# A nanobody against a SpoIIE family protein phosphatase

The target was a SpoIIE family protein phosphatase, or possibly one domain of it.

Target sequence: MRVDLASRAPHARKHGTTFAESWQSADGATIVAVGSVPAGIDPVVVSDLLRTGARALVTSSKALGIALGAMDRVVRNHAREHRDDDLAAAVVLFAFAPDGQDLDVAGAGQLHAALIDGSGKQHPLHGRGGALGTGIEPKDLVEHVHLRRDDLVVAATVALDHGWWDSGLRTAEALLHRADAHDASAAVVARE

Starting nanobody, numbered sequentially along the chain: QVQLVESGGGLVQAGGSLRLSCAASGRSVSDFNVGWFRQAQGKEREFVATITKDRDITYYTNSVKGRFTISRDDATNTVYLQMNSLKPEDTAIYYCAAEETEDSSGPVEADDADYWGQGTQVTVSS

Structure prediction before any mutation:
Amino acid sequence: MRVDLASRAPHARKHGTTFAESWQSADGATIVAVGSVPAGIDPVVVSDLLRTGARALVTSSKALGIALGAMDRVVRNHAREHRDDDLAAAVVLFAFAPDGQDLDVAGAGQLHAALIDGSGKQHPLHGRGGALGTGIEPKDLVEHVHLRRDDLVVAATVALDHGWWDSGLRTAEALLHRADAHDASAAVVARE
Amino acid sequence: QVQLVESGGGLVQAGGSLRLSCAASGRSVSDFNVGWFRQAQGKEREFVATITKDRDITYYTNSVKGRFTISRDDATNTVYLQMNSLKPEDTAIYYCAAEETEDSSGPVEADDADYWGQGTQVTVSS
């Protein structure tokens, strides 16, 4: 399986308000995390907390729901401590089985995540839930998908339009370039 | 007119397995997102699992993930819930529900379900 990641940060910043990360879990799953903090007092700081927290919390493919619950609490506690009534955060977590045939998805907040089949039809993933830190119960909803050979799995902080898929350059960088994004992240994963 | 009939419930010892069936009549199960819910005595009805129409995307509540499997067989017009490694806390009445939608996104929510079965009792003894 191929994991393609892209991130863009605003001028003069090392990290923006979004992230896309990938790692191997202890049980051999490939983990992909994409997150966004579009509003709040310190959105870059919260984005960094979520980025590093996801890597620390998602230690197995079975940890997605528990990790989301912990991340929800981190965001909620940060908002309370800093009196940040406008803090908004979103994350999606993918766990790909070692054989590349099975995918677990968990997420909260507004992100663009989808399974795109070989015909280009988009099947939304992580379709229900509020933003992190609002007291939602993200730990209770984990999606499972059996992947076909020509499937793409995509998460982005920008909208997924058909023009990107139709172009044939089905990379995360092409997605961000097409959106003319300045603070954005995306992941594109192919099963083959 | 769609009717859903659950079957396969019963008494089983902890660690055991059961397979619940939700047989549909009137229309194809492939026209719906189909979900399982359960209600233990004295508790609120809770979501267990959904299988979406078309692409078979599945959703599970975290407490059943890895133990329960939802599936659909279009030839028999039936949705199944395979329940393995059963625990006493799985004891409940299990309901099948179907949501007619043009969208295949998200799990079935109880308030959006158009059709419900009558339920089947599952009892897991210690």
């Amino acid at each position: 399986m191929r994991v393609d990641l892209a991130s863009r940060a605003p001028h003069a910043r090392k990290h923006g308000t979004t992230f896309a990360e990938s790692w191997q879990s202890a049980d051999g799953a490939t983990i992909v995390a994409v997150g966004s903090v579009p509003a709040g007092i310190d959105p870059v700081v919260v984005s960094d907390l979520l980025r590093t927290g996801a890597r620390a919390l998602v230690t197995s493919s079975k940890a997605l729901g528990i990790a989301l619950g912990a991340m929800d609490r981190v965001v909620r506690n940060h908002a309370r401590e800093h009196r940040d009534d406008d803090l908004a955060a979103a994350v999606v977590l993918f766990a790909f089985a070692p054989d590349g045939q099975d995918l677990d998805v968990a997420g909260a907040g507004q992100l663009h995540a989808a399974l795109i089949d070989g015909s280009g039809k988009q099947h939304p993933l992580h379709g229900r839930g509020g933003a992190l830190g609002t007291g939602i119960e993200p730990k209770d909803l984990v999606e499972h998908v059996h992947l076909r050979r020509d499937d793409l799995v995509v998460a982005a902080t920008v909208a997924l339009d058909h023009g990107w898929w139709d172009s044939g350059l089905r990379t995360a960088e092409a997605l961000l370039h097409r959106a003319d994004a300045h603070d954005a992240s995306a992941a594109v994963v192919a099963r083959e | 007119q769609v009717q859903l009939v659950e079957s396969g419930g019963g008494l089983v010892q902890a660690g055991g397995s059961l397979r619940l069936s939700c047989a549909a009549s009137g229309r194809s199960v492939s026209d719906f997102n189909v979900g399982w819910f359960r209600q233990a005595q004295g508790k609120e009805r809770e979501f267990v699992a959904t299988i979406t129409k078309d692409r078979d995307i599945t959703y599970y509540t975290n407490s059943v993930k890895g133990r329960f499997t939802i599936s659909r067989d279009d030839a028999t017009n039936t949705v199944y819930l395979q329940m393995n490694s059963l625990k006493p806390e799985d004891t409940a009445i299990y309901y099948c529900a179907a949501e007619e939608t043009e969208d295949s996104s998200g799990p079935v929510e109880a308030d959006d379900a158009d059709y419900w079965g009558q339920g089947t009792q599952v009892t897991v003894s210690s």

All structures and effects described here are a model's predictions, plausible but never checked by experiment.

## CDR2 and the target's charged residues

The first mutant combined R55K and Y59L in the binder's CDR2. R55 had rested against target L115, H123 and R148, hydrogen-bonded to the H146 backbone and formed a salt bridge with D151. Y59 had touched and hydrogen-bonded to target E143. Compared with the starting design, predicted binding was weaker, and the model could not place the mutant reliably. Lysine keeps arginine's charge but lacks its flat guanidinium group, while leucine cannot hydrogen-bond through its side chain. Either loss could have mattered.

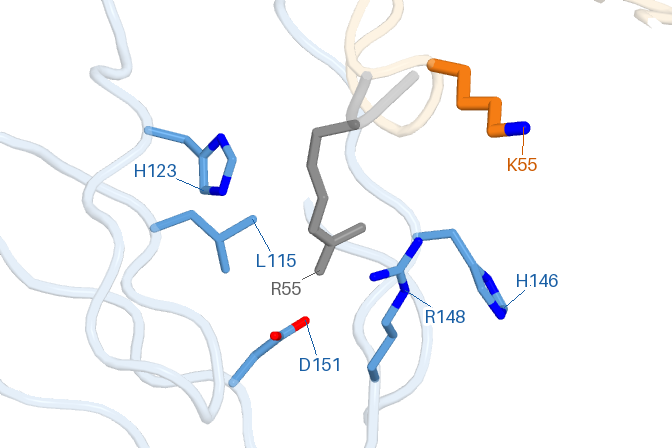
R55K, laid onto the starting pose, is shown near target L115, H123, H146, R148 and D151, with the old side chain gray, the new one orange and target residues blue. In every panel, a dashed line is a polar contact in that particular model; only those that persist from model to model count as bonds in the text.

The next mutant carried Y59R alone, again removing the tyrosine that met target E143. The outcome for predicted engagement of the target was a large improvement. R59 lay against target D140 and E143, while binder D54 and I57 gained contacts with target H123 and E143, respectively. Some contacts disappeared, including a backbone hydrogen bond from binder Y60 to target V142. A positive side chain probably suited the two acidic neighbors, although no salt bridge appeared. This mutant became the working design.

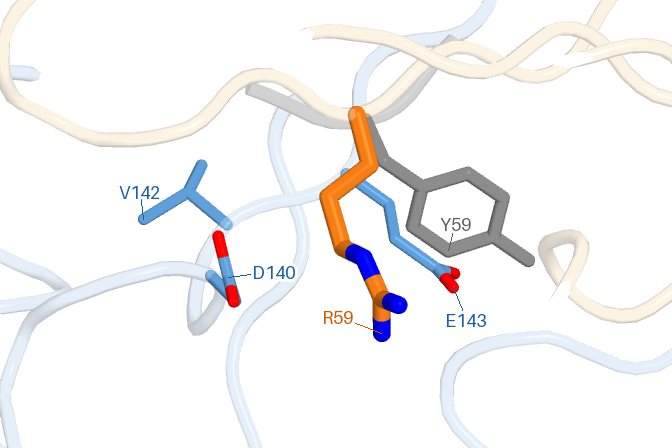
Y59R is shown with target D140, V142 and E143.

D54F and R59N came next. Binder D54 had formed a salt bridge with target K121 and touched H123, and R59 had lain against target D140 and E143. The modelled hold on the target became looser. F54 kept only the H123 contact and N59 only the E143 contact, though binder S105 gained a hydrogen bond to the target G127 backbone. Losing length and charge at position 59 was a plausible cause, but the phenylalanine may have contributed. Neither substitution was kept.

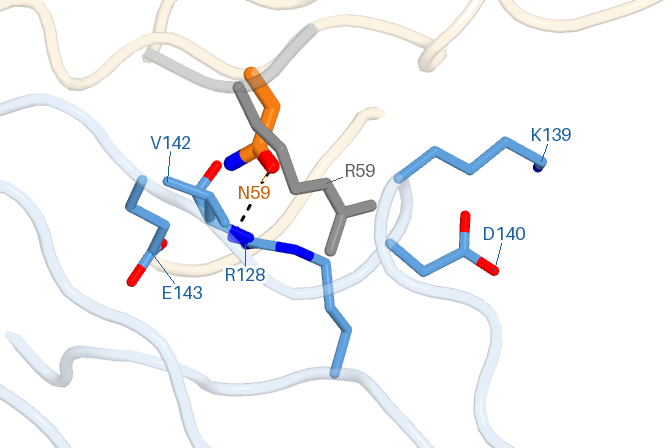
R59N is shown with target R128, K139, D140, V142 and E143.

## The target strand from E143 to H146

T52R and D56I altered two little-used CDR2 positions: T52 had no lasting target contact, and D56 only grazed target H144. Predicted affinity improved over the working design. R52 formed a salt bridge with target E143 and a hydrogen bond to the P124 backbone. I56 settled against target H146 and made a backbone-to-backbone hydrogen bond with it. Arginine presumably supplied reach and a complementary charge, while isoleucine, which favors extended backbones, may have helped CDR2 pair with the target strand. Their shares could not be separated, and both were carried forward.

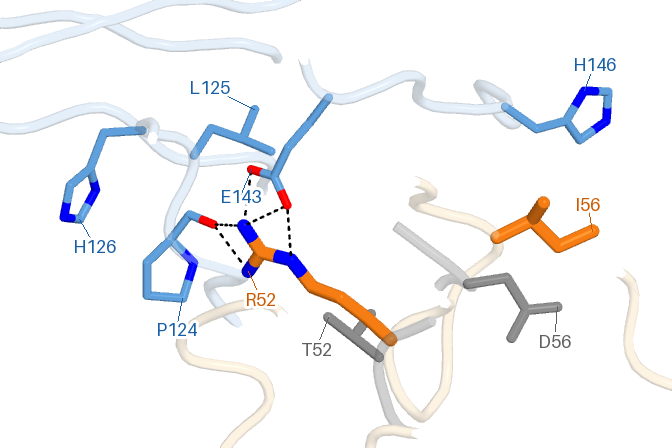
T52R and D56I are shown with target P124, L125, H126, E143 and H146.

R55E was then paired with P107A in CDR3. Binder R55 had still occupied its site among target L115, H123, H146, R148 and D151. P107 had leaned on target R128 and hydrogen-bonded to it through its own backbone. The pair greatly weakened the predicted interaction, leaving no dependable pose, and was dropped. Glutamate would be expected to repel target D151, which may have outweighed any attraction to R148. Removing the proline could also have loosened CDR3.

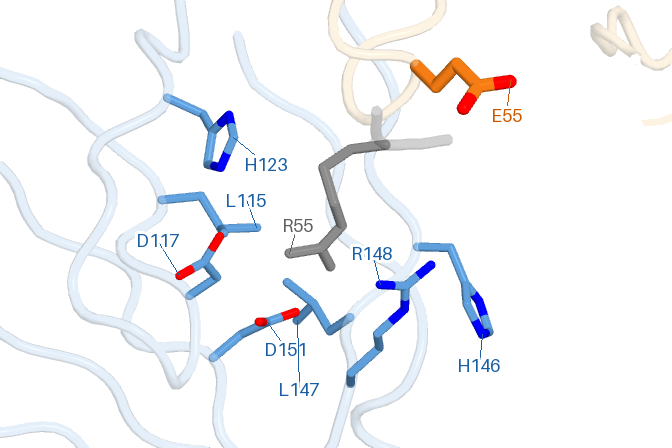
R55E is shown with target L115, D117, H123, H146, L147, R148 and D151.

## The rim near target K121 and P124

The following mutant combined N33D in CDR1 with D54Q. Binder N33 had made no steady contact, whereas D54 had its salt bridge with target K121. Against the working design, computed binding was stronger. D33 remained off the target, Q54 only brushed target K121, H123 and R148, and a hydrogen bond from binder S104 to target H123 vanished. The contacts did not explain the gain, but they suggested that the K121 salt bridge was dispensable. Both substitutions joined the working design.

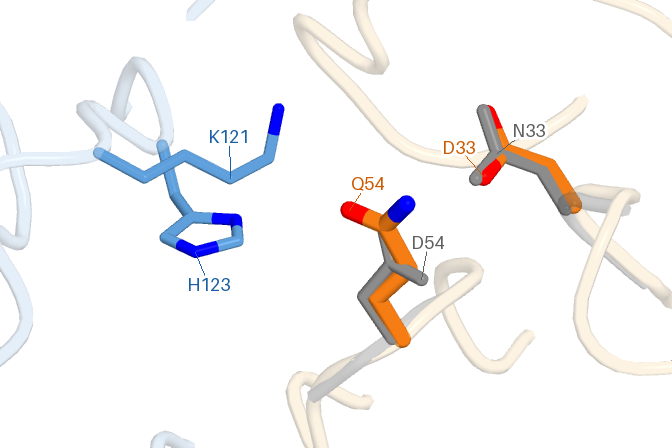
D54Q and N33D are shown with target K121 and H123.

S28P in CDR1 and D103E in CDR3 replaced two residues that had no consistent contact with the target. The outcome for modelled engagement was essentially no change. P28 stayed clear of the interface, and the longer E103 just reached target P124. Both positions probably lay too far out for these changes to count, and the working design stayed as it was.

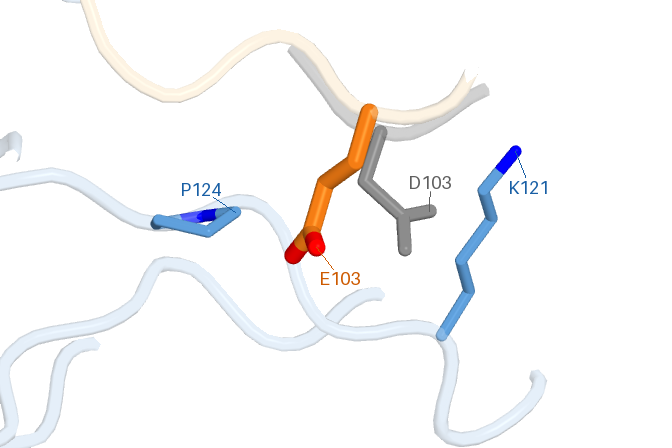
D103E is shown with target K121 and P124.

## CDR2 along the target strand

R52T and I56D restored two starting residues. Binder R52 had linked target E143 and the P124 backbone, and I56 had engaged target H146 through both side chain and backbone. The predicted hold became much looser. T52 made no lasting contact and D56 merely skimmed target H144, although binder K65 formed a salt bridge with target D104. The reversal was discarded, and it supported the inference that this pair of positions helped fasten CDR2 to the strand.

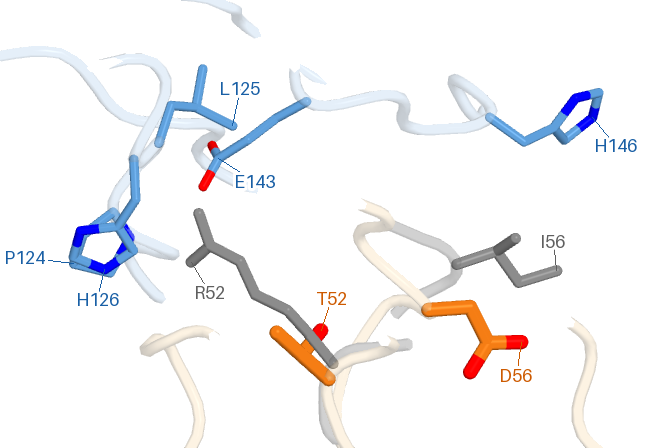
I56D and R52T are shown with target P124, L125, H126, E143 and H146.

T58K changed a binder residue whose backbone had hydrogen-bonded to the backbone of target H144. Predicted affinity declined sharply from the working design, so threonine stayed. K58 retained the same backbone bond, and the contacts therefore gave no clear explanation. One possibility was that threonine, which branches at its beta carbon, held the strand in shape better than flexible lysine.

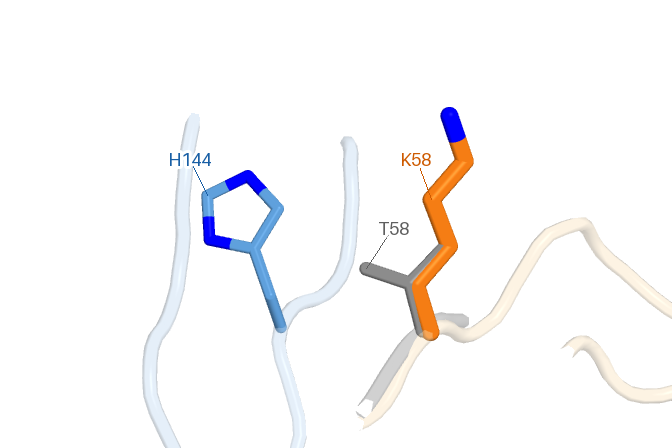
T58K is shown with target H144.

I56V removed one carbon from the binder side chain that rested on target H146. This left the predicted interaction about where it had been. V56 kept both the packing and the backbone hydrogen bond. Elsewhere, binder P107 touched target E143, and R59 lost a hydrogen bond to the target D140 backbone. A branched, nonpolar residue seemed sufficient here, with the extra carbon adding little. The working design kept isoleucine.

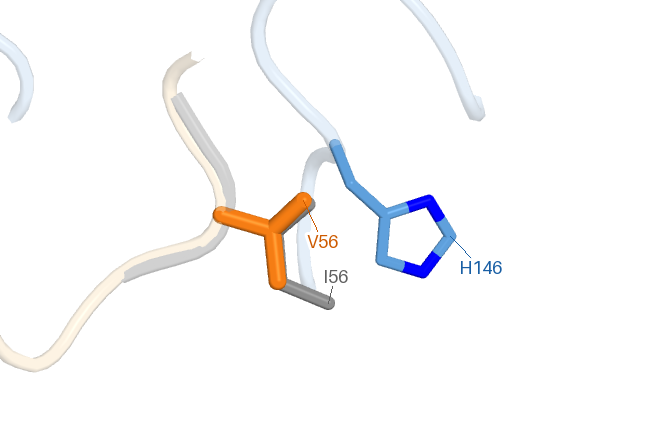
I56V is shown with target H146.

R55L and I57E were made together. Binder R55 had packed on target L115, H123 and R148 and bonded with H146 and D151, while I57 had lain against target E143 and V145. Relative to the working design, computed binding was far weaker, and the binder's placement became uncertain. Leucine could not reproduce arginine's polar bonds, and glutamate would bring a negative charge beside an acid and a nonpolar valine. Either might have been enough, and neither was retained.

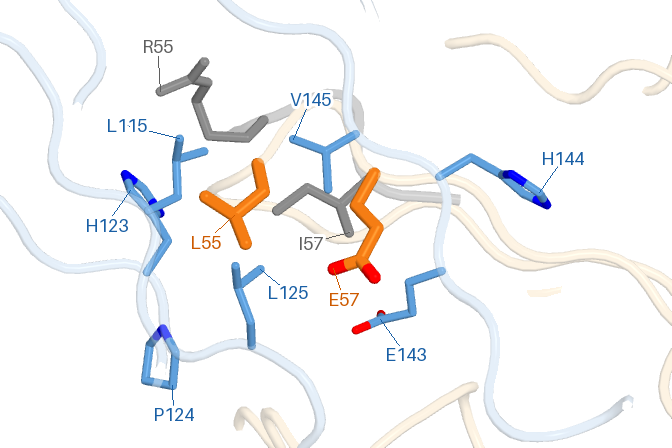
R55L and I57E, laid onto the working design's pose, are shown with target L115, H123, P124, L125, E143, H144 and V145.

## The target loops around D140 and R128

R59K exchanged one positive side chain for another. In the working design, R59 had hydrogen-bonded to the target D140 backbone and touched D140 and L141. The outcome for predicted engagement was no appreciable change. K59 preserved the hydrogen bond and lay against target D140 and E143. This suggested that length and positive charge mattered more than the guanidinium group itself. Arginine remained in place.

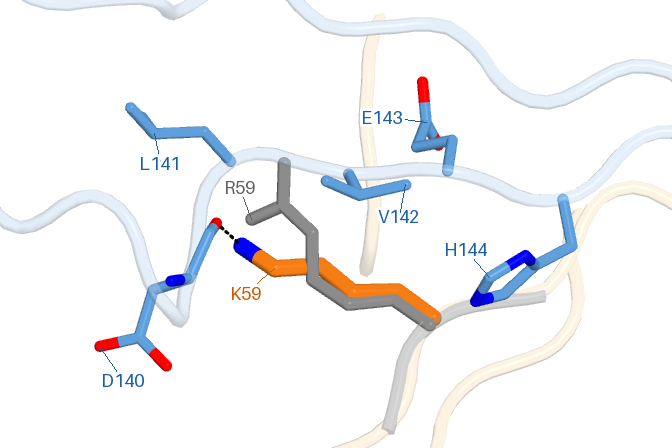
R59K is shown with target D140, L141, V142, E143 and H144.

R59Y was next combined with S105Y in CDR3. Binder R59 had engaged target D140 and L141, and S105 had lightly touched target P124, H126, G127 and R128. The modelled hold was much looser, with no trustworthy arrangement of the complex, and the mutant was set aside. Tyrosine had already fared worse than arginine at position 59, so that reversal probably contributed. A large ring at position 105 might also have crowded the target loop.

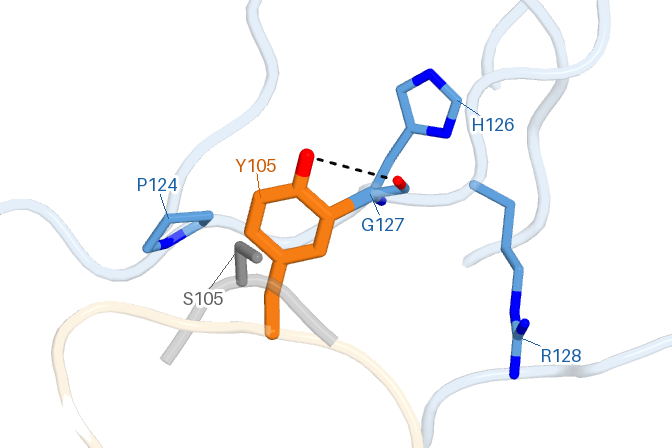
S105Y is shown with target P124, H126, G127 and R128.

## The target surface from L115 and D151 to E143

Another mutant carried R55Y and D103N. Binder R55 had packed on target L115, H123 and R148, with polar bonds to H146 and D151, whereas D103 had no stable contact. Predicted affinity fell far below that of the working design, and both substitutions were dropped. Y55 packed on the same three residues, but it traded the D151 salt bridge for a hydrogen bond and lost the bond to the H146 backbone. Because N103 stayed off the target, position 55 was the likelier cause. Filling this site was apparently not enough without arginine's polar interactions.

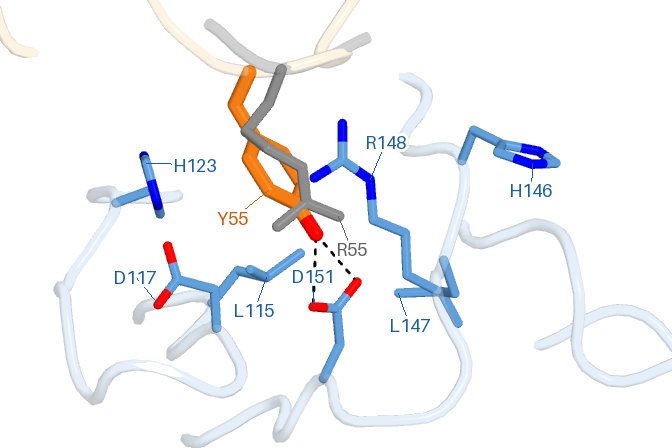
R55Y is shown with target L115, D117, H123, H146, L147, R148 and D151.

I57T alone replaced the binder side chain that had rested on target E143 and V145. It greatly weakened the predicted interaction, and the model no longer settled on a convincing pose. Threonine keeps the beta branch but is smaller and more polar, so nonpolar bulk against target V145 was probably what this position required. Isoleucine stayed.

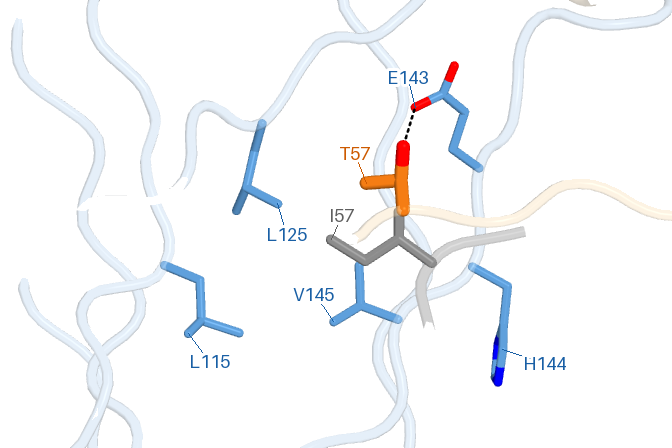
I57T is shown with target L115, L125, E143, H144 and V145.

I56D and R59Y returned two binder positions to their starting residues. I56 had paired with target H146, and R59 had engaged target D140 and L141. Against the working design, predicted binding was far weaker. D56 made no steady contact, and Y59 resumed its packing and hydrogen bond with target E143. Binder Y60 and N62 also lost their contacts with target H144 and K139, respectively. New contacts from binder K65 and P107 apparently did not compensate. The mutant was not kept, and its result agreed with earlier ones involving both positions.

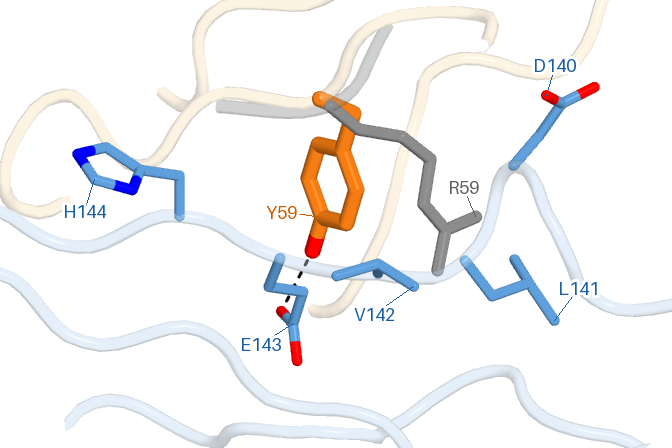
R59Y is shown with target D140, L141, V142, E143 and H144.

## The whole interface

The best design carried N33D, T52R, D54Q, D56I and Y59R. It was predicted to bind far better than the starting nanobody, and its interface was modelled with confidence.

Final sequence: QVQLVESGGGLVQAGGSLRLSCAASGRSVSDFDVGWFRQAQGKEREFVATIRKQRIITRYTNSVKGRFTISRDDATNTVYLQMNSLKPEDTAIYYCAAEETEDSSGPVEADDADYWGQGTQVTVSS

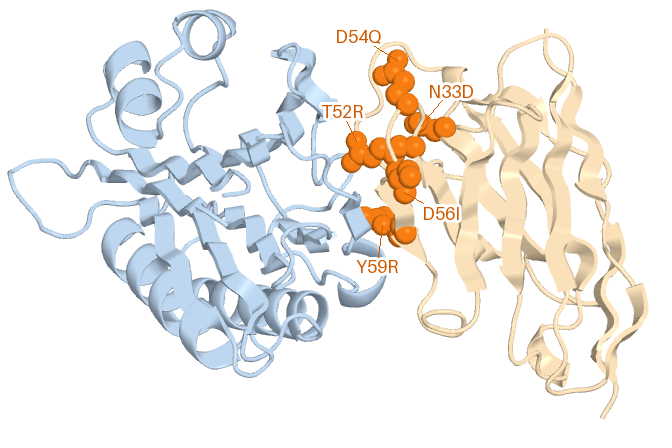
The final complex is shown with the target pale blue, the binder pale orange and the side chains that differ from the start as orange spheres.

The predictions favored a binder whose CDR2 ran along the target strand, with backbone hydrogen bonds from binder positions 56 and 58 to target H146 and H144. The preferred side chains were isoleucine or valine at 56, isoleucine at 57 against target V145, and threonine at 58.

Positive binder residues met the surrounding acids: arginine at 52 for target E143, arginine at 55 for D151, and arginine or lysine at 59 beside D140. Every mutant that replaced R55 fared worse, though each carried a second substitution. In the binder's framework, Y60 and N62 touched target H144 and K139. In CDR3, E99 and D112 formed salt bridges with target R128, and the P107 backbone hydrogen-bonded to it, although none of these was tested alone.

The predictions argued most directly against threonine at binder position 57, lysine at 58 and tyrosine at 59. With less certainty, they also disfavored aspartate at 56 and giving up the arginine at 52 or 55.